Designing an antibody Fv against a bacterial plasmid stabilization protein

The binder covered the target's N-terminal strand, the helices that follow it and the edge of a further strand, a surface that mixes hydrophobic and charged side chains.

Target sequence: MYEILLERQAEKDLKRLPPVIFARIISHLKGLAENPKPVGCRKIVGAEYDWRIRVGDYRIIYELDDKLHTVKVWRIKHRREAYR

Starting Fv: VH: QVQLVESGGGSVQPGRSLRLSCEASGFNFDFSILHWVRQPPGKGLEWVSSILIFEALTAYADSVKGRFTISRDNARNSLYLQMNSLRLEDTAFYYCAKGLSDRLALYSGLAYWGQGTLVTVSS VL: QSVLTQPPSASGTPGQRVTISCSGSSSNIGRRFVYWYQQLPGTAPKLLIYRNSERPSGVPDRFSGSRSGTSASLAISGLRSEDEADYYCAAHDSSDPLRLVFGTGTKVTVL

Computed backbone of the complex, before any changes:
């Protein structure tokens, strides 16, 4: 069982989202609290602790701490921004 | 440093309306999940409603759904509870509350509470 | 609606250990962290235990919490007269982070 914590930049990312996308992102964050490694999750190449999941054209980038039972969300980015 | 101050309580007749306010300071109000919890005099705590940051995502206890509306005004650091069609069983102290983290946190419980405001519904 | 079940009262003499049970289900305690609140007479609740067993700063280590299955327990070791209060457990609903459920409350009396 996990708590979900959003870092400052992820909070700002959420604020920029259209309302319908915001609701979908919240729904997926609830899912991470149940299972922090859902089907389709990917470990980010070159990052030891960072993971991502896709939500439509967006990605949730998070760090998983199994000892503290915490999912720390770093970014919620549009896929085009993620190529930067 | 976190402060939550409720106001707007009072005595009203059944069927009437009342609006509670909670003024907040000492934390990042815009990114906090905020809650109303009530306690009838001499009785236990009952969760009433919660609201996510700047989105209309809300939840209500079944006993108040359709009658109460939670809202927030981030420009004024204020949380509200509009209570319509009040009943005798709505008599309680009403507290506003927030979790421990200064960040948006899901499933993190409650940590900071206001002093409460009394709502009395009587004929 | 959902409620966590606690004994209505518990008592002990100074120095004794008192325990308070909190019984829930797989839709709350079985899948979510448990929180405990102390409410002194005439005051607002105060966070006593979070994340099943963690103490916030300023809470003495004679307060301890645990969770097993769908139940939780608060223990007060070395009972003191200032511990006379109402105690409530709480947890989130397993499906909705905006929904919370409280225990029925336990009045602790120091004899």
């Amino acid at each position: 069982m996990y708590e979900i914590l959003l870092e400052r930049q992820a909070e700002k990312d959420l604020k920029r989202l259209p309302p319908v996308i915001f609701a979908r992102i919240i729904s997926h964050l609830k899912g991470l609290a149940e299972n922090p490694k859902p089907v389709g999750c990917r470990k980010i190449v070159g990052a030891e602790y960072d993971w991502r999941i896709r939500v439509g054209d967006y990605r949730i980038i998070y760090e998983l701490d199994d000892k503290l039972h915490t999912v720390k969300v770093w970014r919620i980015k549009h896929r085009r921004e993620a190529y930067r | 440093q976190v402060q939550l101050v409720e106001s707007g309580g009072g005595s009203v007749q059944p069927g009437r309306s009342l609006r509670l306010s909670c003024e907040a300071s000492g934390f990042n109000f815009d990114f906090s999940i905020l809650h109303w919890v009530r306690q009838p005099p001499g009785k236990g705590l009952e969760w009433v409603s919660s609201i996510l940051i700047f989105e209309a995502l809300t939840a209500y206890a079944d006993s108040v759904k359709g009658r109460f509306t939670i809202s927030r005004d981030n420009a004024r650091n204020s949380l509200y509870l509009q209570m319509n069609s009040l009943r005798l069983e709505d008599t309680a102290f009403y507290y506003c509350a927030k979790g421990l983290s200064d960040r948006l946190a899901l499933y993190s419980g409650l940590a900071y509470w206001g002093q409460g405001t009394l709502v009395t519904v009587s004929s | 609606q959902s409620v966590l079940t606690q004994p209505p009262s518990a008592s002990g003499t100074p120095g004794q250990r008192v325990t308070i049970s909190c019984s829930g289900s797989s839709s709350n305690i079985g899948r979510r962290f448990v929180y405990w609140y102390q409410q002194l007479p005439g005051t607002a609740p105060k966070l006593l235990i979070y994340r099943n067993s963690e103490r916030p700063s300023g809470v003495p280590d004679r307060f301890s919490g645990s969770r097993s299955g769908t139940s939780a327990s608060l223990a007060i070791s070395g009972l003191r007269s200032e511990d006379e209060a109402d105690y409530y457990c709480a947890a989130h609903d397993s499906s909705d982070p905006l929904r919370l459920v409280f225990g029925t409350g336990t009045k602790v009396t120091v004899l």

All structures and changes in binding were computed, and none was checked by experiment. H: and L: mark the binder's heavy and light chains, each numbered sequentially, and unprefixed residues belong to the target. Each mutant was made from the current lead and compared with it.

1. H:Phe54→Leu replaced a CDR-H2 ring that lay against Phe22. Predicted affinity stayed about level, and the starting design was kept. Leucine touched both Phe22 and Lys15, so a ring seemed unnecessary here.

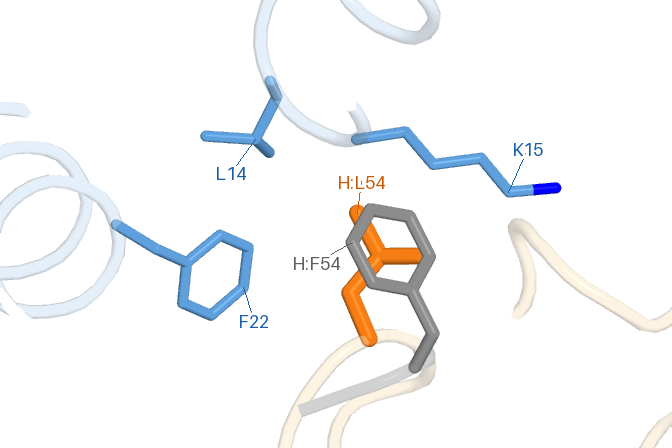
H:Phe54→Leu beside Leu14, Lys15 and Phe22, with the old side chain gray, the new one orange and target residues blue. These views use one predicted model apiece and draw its polar contacts as dashes; a bond that most other predictions lack is treated as absent in the text.

2. H:Arg103→Ile changed a CDR-H3 residue that touched Glu7 and Arg8, close to the latter's positive charge. The mutant was far less likely to bind, by the model. It could not be placed reliably on the target. Any relief of repulsion was probably outweighed by losing a long cation near Glu7 and Glu11.

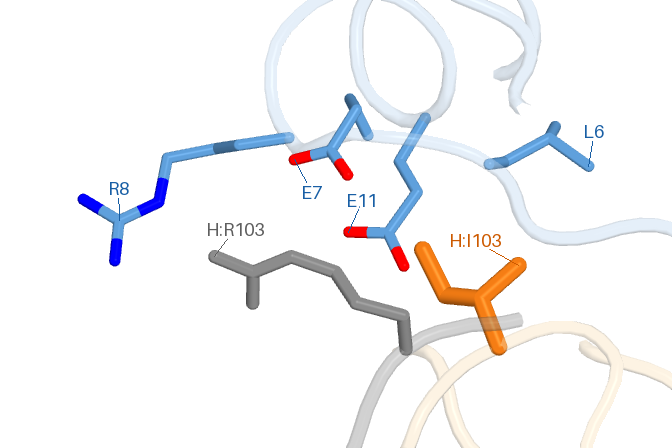
H:Arg103→Ile overlaid on the earlier design's pose, with Leu6, Glu7, Arg8 and Glu11.

3. L:Pro97→Phe altered a CDR-L3 residue resting on Lys30. Predicted affinity rose, and this became the current lead. The ring kept Lys30 and reached Ile26, plausibly covering more of the helix's hydrophobic surface. Elsewhere, H:Ser108 gained a hydrogen bond to Glu3.

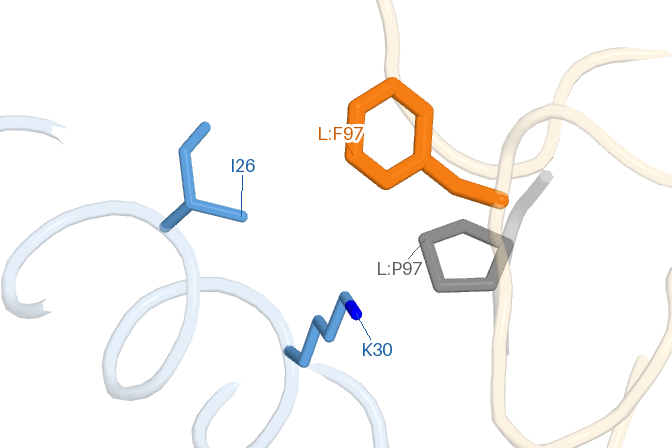
L:Pro97→Phe with Ile26 and Lys30.

4. H:Arg103→Asp reversed the charge of a residue that touched Glu7 and Arg8 and now formed a salt bridge with Glu11. Predicted affinity fell sharply. No dependable pose emerged. Aspartate might have suited Arg8, but as with isoleucine, the result suggested that the neighboring glutamates mattered more.

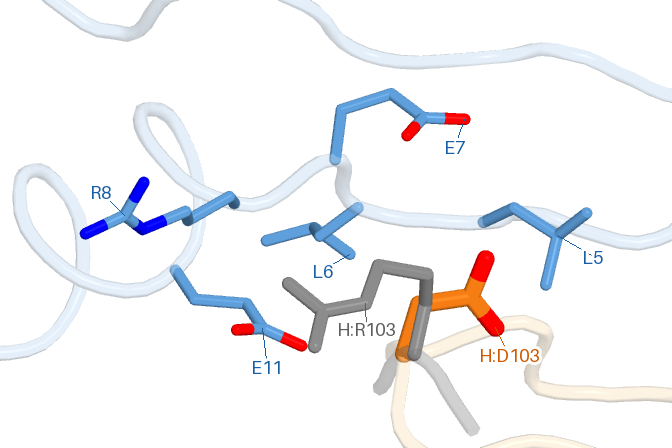
H:Arg103→Asp overlaid on the earlier design's pose, with Leu6, Glu7, Arg8 and Glu11.

5. H:Leu106→Phe enlarged a CDR-H3 side chain nestled against Ile4 and Leu29, at a position whose backbone paired with Ile4. By the model, binding became much less likely. The ring kept those contacts and added Ile26, so the contacts did not explain the drop. It may have fitted a snug site poorly.

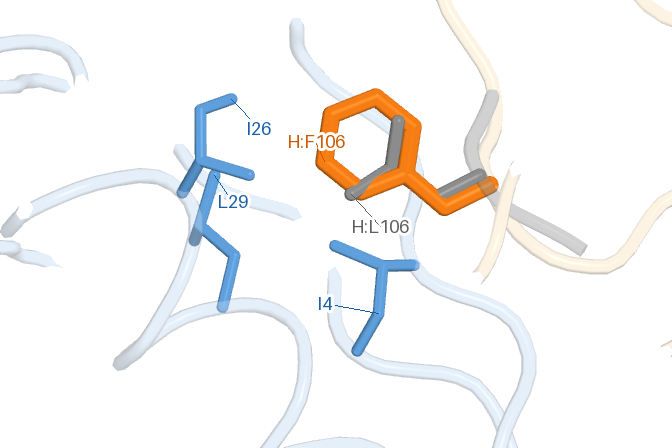
H:Leu106→Phe among Ile4, Ile26 and Leu29.

6. L:Arg32→Trp replaced a CDR-L1 residue that formed a salt bridge with Glu34. Predicted affinity fell. Tryptophan touched Met1, Ala33 and Glu34, while L:Ser95 lost its hydrogen bond to the Lys30 backbone and H:Phe54 left Leu14. The extra bulk may have nudged the Fv out of position.

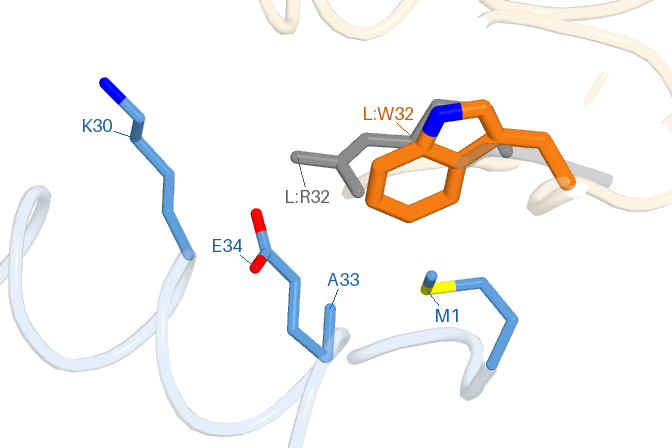
L:Arg32→Trp near Met1, Lys30, Ala33 and Glu34.

7. H:Tyr107→Asn/L:Phe33→Pro changed two rings: the CDR-H3 tyrosine on Lys30 and Ala33, and the CDR-L1 phenylalanine on Met1, Tyr2 and Glu3. The model made this mutant far less likely to bind. Its position on the target was uncertain. Both replacements removed broad packing surfaces, and proline may have distorted its loop, but their effects could not be separated.

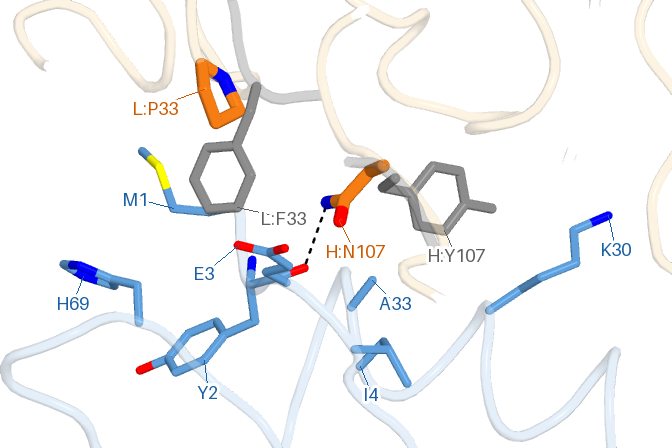
H:Tyr107→Asn/L:Phe33→Pro with Met1, Tyr2, Glu3, Lys30 and Ala33.

8. H:Leu104→Val/H:Tyr107→Met paired another change to that tyrosine with one at a CDR-H3 leucine whose side chain touched Leu6 and Glu11 and whose backbone hydrogen-bonded to both. A large fall in predicted affinity followed. The model settled on no convincing arrangement. Valine's shorter reach, the missing ring or both could have been responsible.

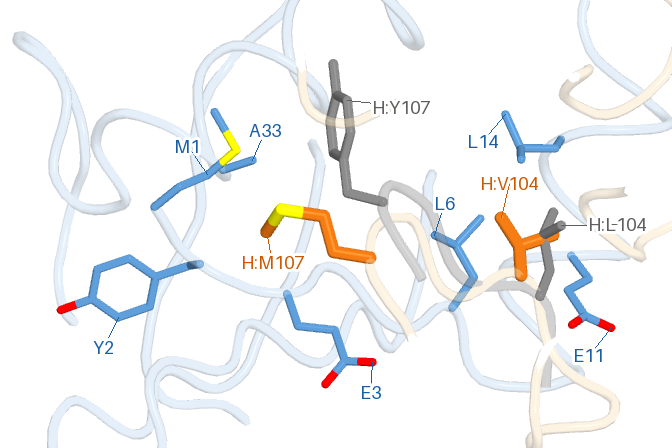
H:Leu104→Val/H:Tyr107→Met with Tyr2, Leu6, Glu11, Leu14 and Ala33.

9. H:Ala105→Leu enlarged a CDR-H3 residue that only grazed Glu3, Ile4 and Leu5. The mutant was much less likely to bind, by the model, which could not place it with confidence. With both neighbors paired to the target's strand, this position probably had little spare room.

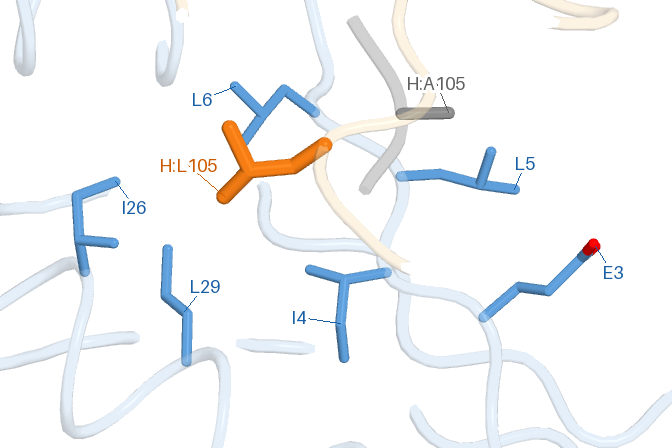
H:Ala105→Leu beside Glu3, Ile4, Leu5 and Leu6.

10. H:Phe31→Lys/H:Leu104→Ile changed the CDR-H1 ring lying on Glu11, Lys12 and Lys15, along with the leucine on Leu6 and Glu11. Predicted affinity dropped steeply. No reliable complex was obtained. The new lysine may have been repelled by the target's lysines, and isoleucine's branching may have disturbed the backbone pairing, but neither was tested alone.

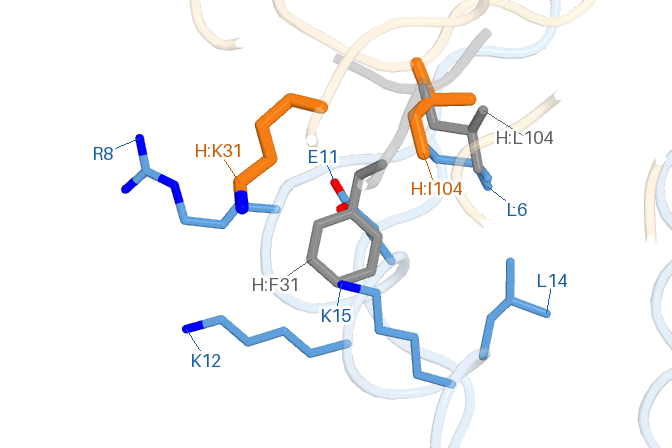
H:Phe31→Lys/H:Leu104→Ile with Leu6, Glu11, Lys12 and Lys15.

11. H:Tyr107→Val changed only the ring on Lys30 and Ala33. Binding was far less likely, by the model, and the pose was left unresolved. This isolated the tyrosine's importance, probably as a broad surface that valine could not supply, and it agreed with mutants 7 and 8.

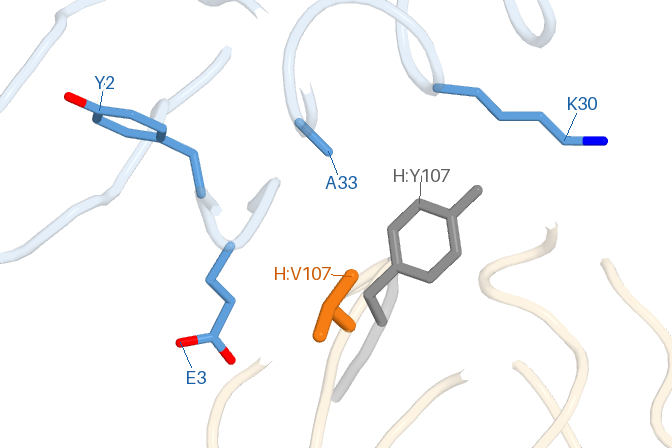
H:Tyr107→Val with Tyr2, Glu3, Lys30 and Ala33.

12. H:Phe54→Leu/H:Glu55→Arg changed adjacent CDR-H2 residues, the first then touching Leu14, Lys15 and Phe22 and the second touching Phe22. Predicted affinity rose, and both replacements entered the current lead. Leucine kept Leu14 and Lys15, while arginine lay on Phe22 and hydrogen-bonded to the backbones of Leu14, Lys15 and Leu17. Exposed carbonyls at a helix end suit arginine better than glutamate. The leucine's neutral result in mutant 1 pointed toward position 55, though that was in a different background.

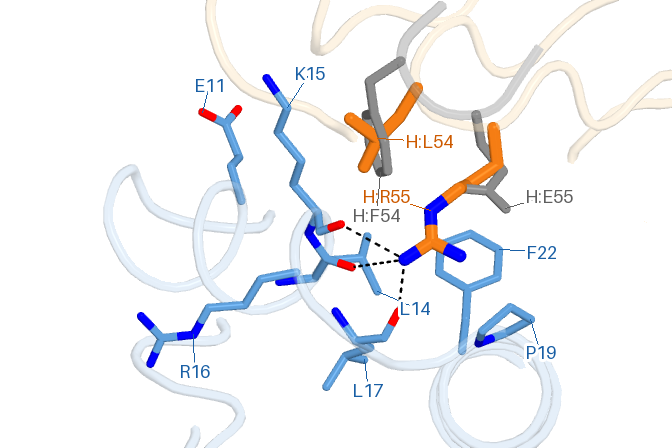
H:Phe54→Leu/H:Glu55→Arg with Leu14, Lys15, Leu17 and Phe22.

13. H:Leu54→Glu/H:Ser108→Arg replaced the leucine on Leu14 and Lys15 and the CDR-H3 serine hydrogen-bonded to Glu3. This mutant was less likely to bind, by the model. H:Arg108 touched Leu5 and formed a salt bridge with Glu3, but H:Glu54 made no lasting contact and H:Arg55 lost its backbone hydrogen bonds. Loosening of CDR-H2 was a plausible cause, although neither replacement was isolated.

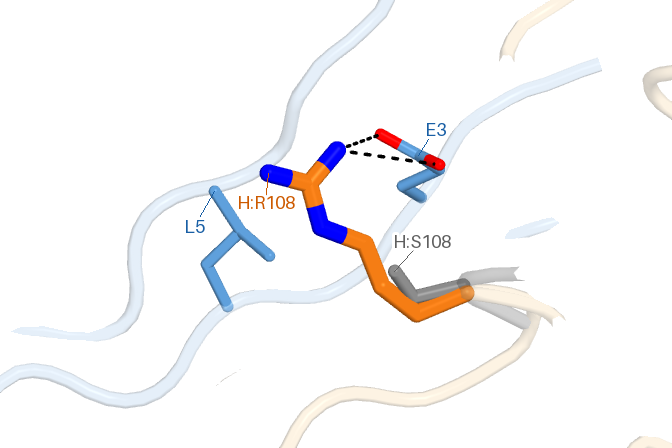
H:Ser108→Arg with Glu3 and Leu5.

14. H:Arg55→Tyr exchanged the residue that touched Phe22 and bonded to the Leu14, Lys15 and Leu17 backbones. Predicted affinity hardly moved, and arginine stayed. Tyrosine kept only Phe22, while L:Ser95 regained its bond to Lys30. The arginine's hydrogen bonds thus seemed replaceable, and covering Phe22 without a negative charge may have been enough.

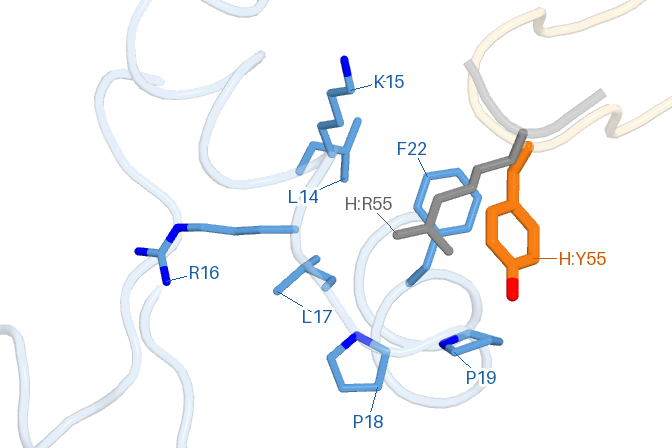
H:Arg55→Tyr with Leu14, Lys15, Leu17 and Phe22.

15. H:Leu104→Arg/L:Arg51→Tyr altered the leucine on Leu6 and Glu11 and a CDR-L2 arginine that formed a salt bridge with Glu3 and hydrogen bonds with Thr70 and the Leu68 backbone. Predicted affinity fell a long way. The model found no trustworthy binding mode. A charge against Leu6 or the loss of that polar network could each have done the damage.

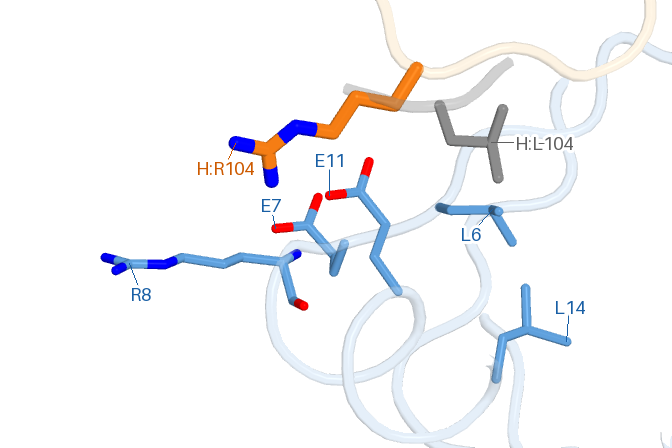
H:Leu104→Arg with Leu6, Glu7, Arg8, Glu11 and Leu14.

16. L:Phe33→Trp enlarged the ring touching Met1, Tyr2, Glu3 and His69. By the model, the mutant was less likely to bind. Tryptophan kept Met1 and His69 but lost Tyr2 and Glu3, suggesting that it could not sit as close to the strand. A new salt bridge from H:Asp30 to Lys15 did not make up the difference.

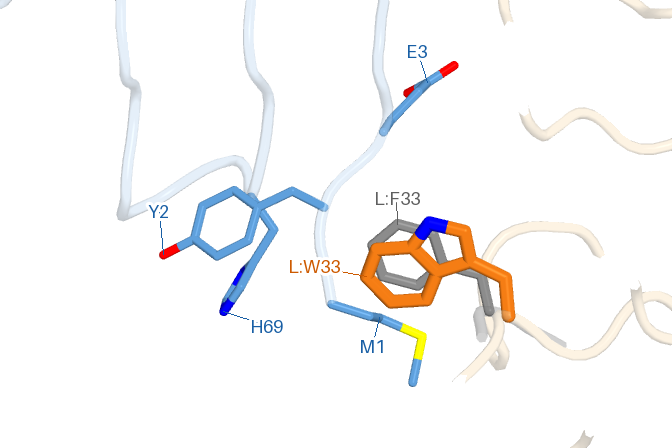
L:Phe33→Trp with Met1, Tyr2, Glu3 and His69.

17. L:Arg32→Ser shortened the side chain that formed a salt bridge with Glu34. Up went the predicted affinity, making this the current lead. Serine merely brushed Met1, but H:Tyr107 now reached Met1, H:Leu57 met Phe22 and L:Arg51 lay against Thr70. Taken with the tryptophan result, this suggested that a small residue let its neighbors settle, while L:Arg31 still paired with Glu34.

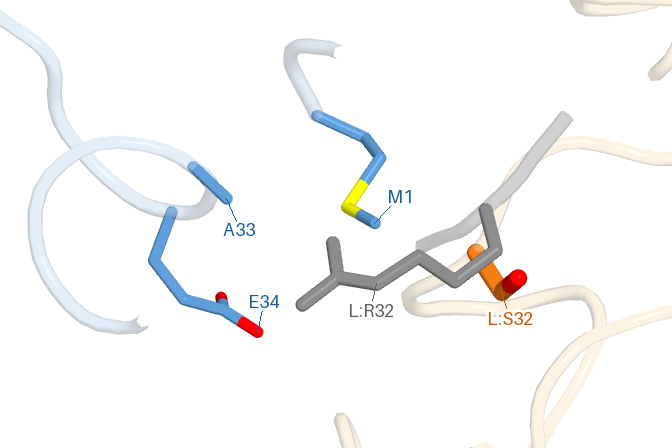
L:Arg32→Ser near Met1, Ala33 and Glu34.

18. H:Phe31→Gln put a polar side chain in place of the ring on Glu11 and Lys15. Predicted affinity fell heavily. Glutamine kept only Glu11, and farther away L:Phe33 lost Met1 and Glu3 while L:Arg51 lost its bond to Leu68. The ring probably steadied the whole Fv by lying on the aliphatic stems of those charged residues.

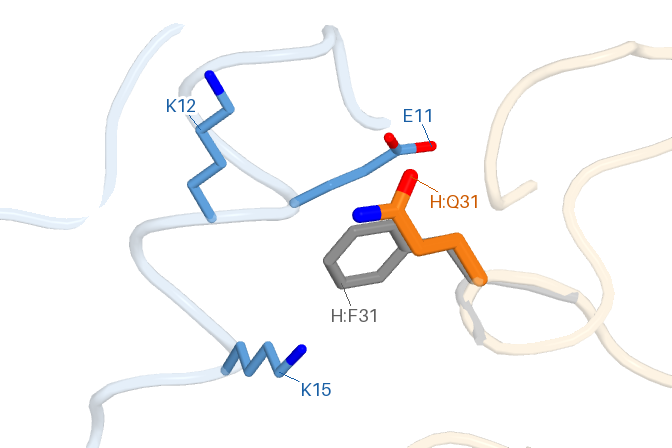
H:Phe31→Gln with Glu11, Lys12 and Lys15.

The best design was mutant 17, carrying H:Phe54→Leu/H:Glu55→Arg/L:Arg32→Ser/L:Pro97→Phe. It was far more likely to bind than the starting Fv, by the model, and its interface was predicted with confidence.

Final Fv: VH: QVQLVESGGGSVQPGRSLRLSCEASGFNFDFSILHWVRQPPGKGLEWVSSILILRALTAYADSVKGRFTISRDNARNSLYLQMNSLRLEDTAFYYCAKGLSDRLALYSGLAYWGQGTLVTVSS VL: QSVLTQPPSASGTPGQRVTISCSGSSSNIGRSFVYWYQQLPGTAPKLLIYRNSERPSGVPDRFSGSRSGTSASLAISGLRSEDEADYYCAAHDSSDFLRLVFGTGTKVTVL

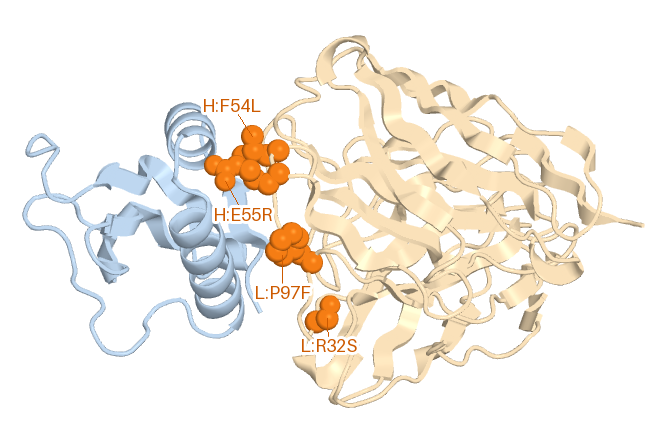
The whole final complex, with the target pale blue, the binder pale orange and side chains that differ from the start as orange spheres.

Against this target, the predictions favored a CDR-H3 paired backbone to backbone with Ile4 and Leu6. It did best with arginine at H:103 near Glu11, alanine at H:105, leucine at H:106 and tyrosine at H:107 over Lys30 and Ala33. Leucine at H:104 and arginine at L:51 also looked worth keeping, though they were changed only in double mutants.

Around that core, the model preferred phenylalanine at H:31 on Glu11 and Lys15, at L:33 on the N-terminus and at L:97 on Ile26 and Lys30. It accepted leucine or phenylalanine at H:54, did equally well with arginine or tyrosine at H:55, and favored a small residue at L:32. It disfavored extra bulk at H:105, H:106, L:32 and L:33, loss of the rings at H:31 and H:107, and loss of the positive charge at H:103.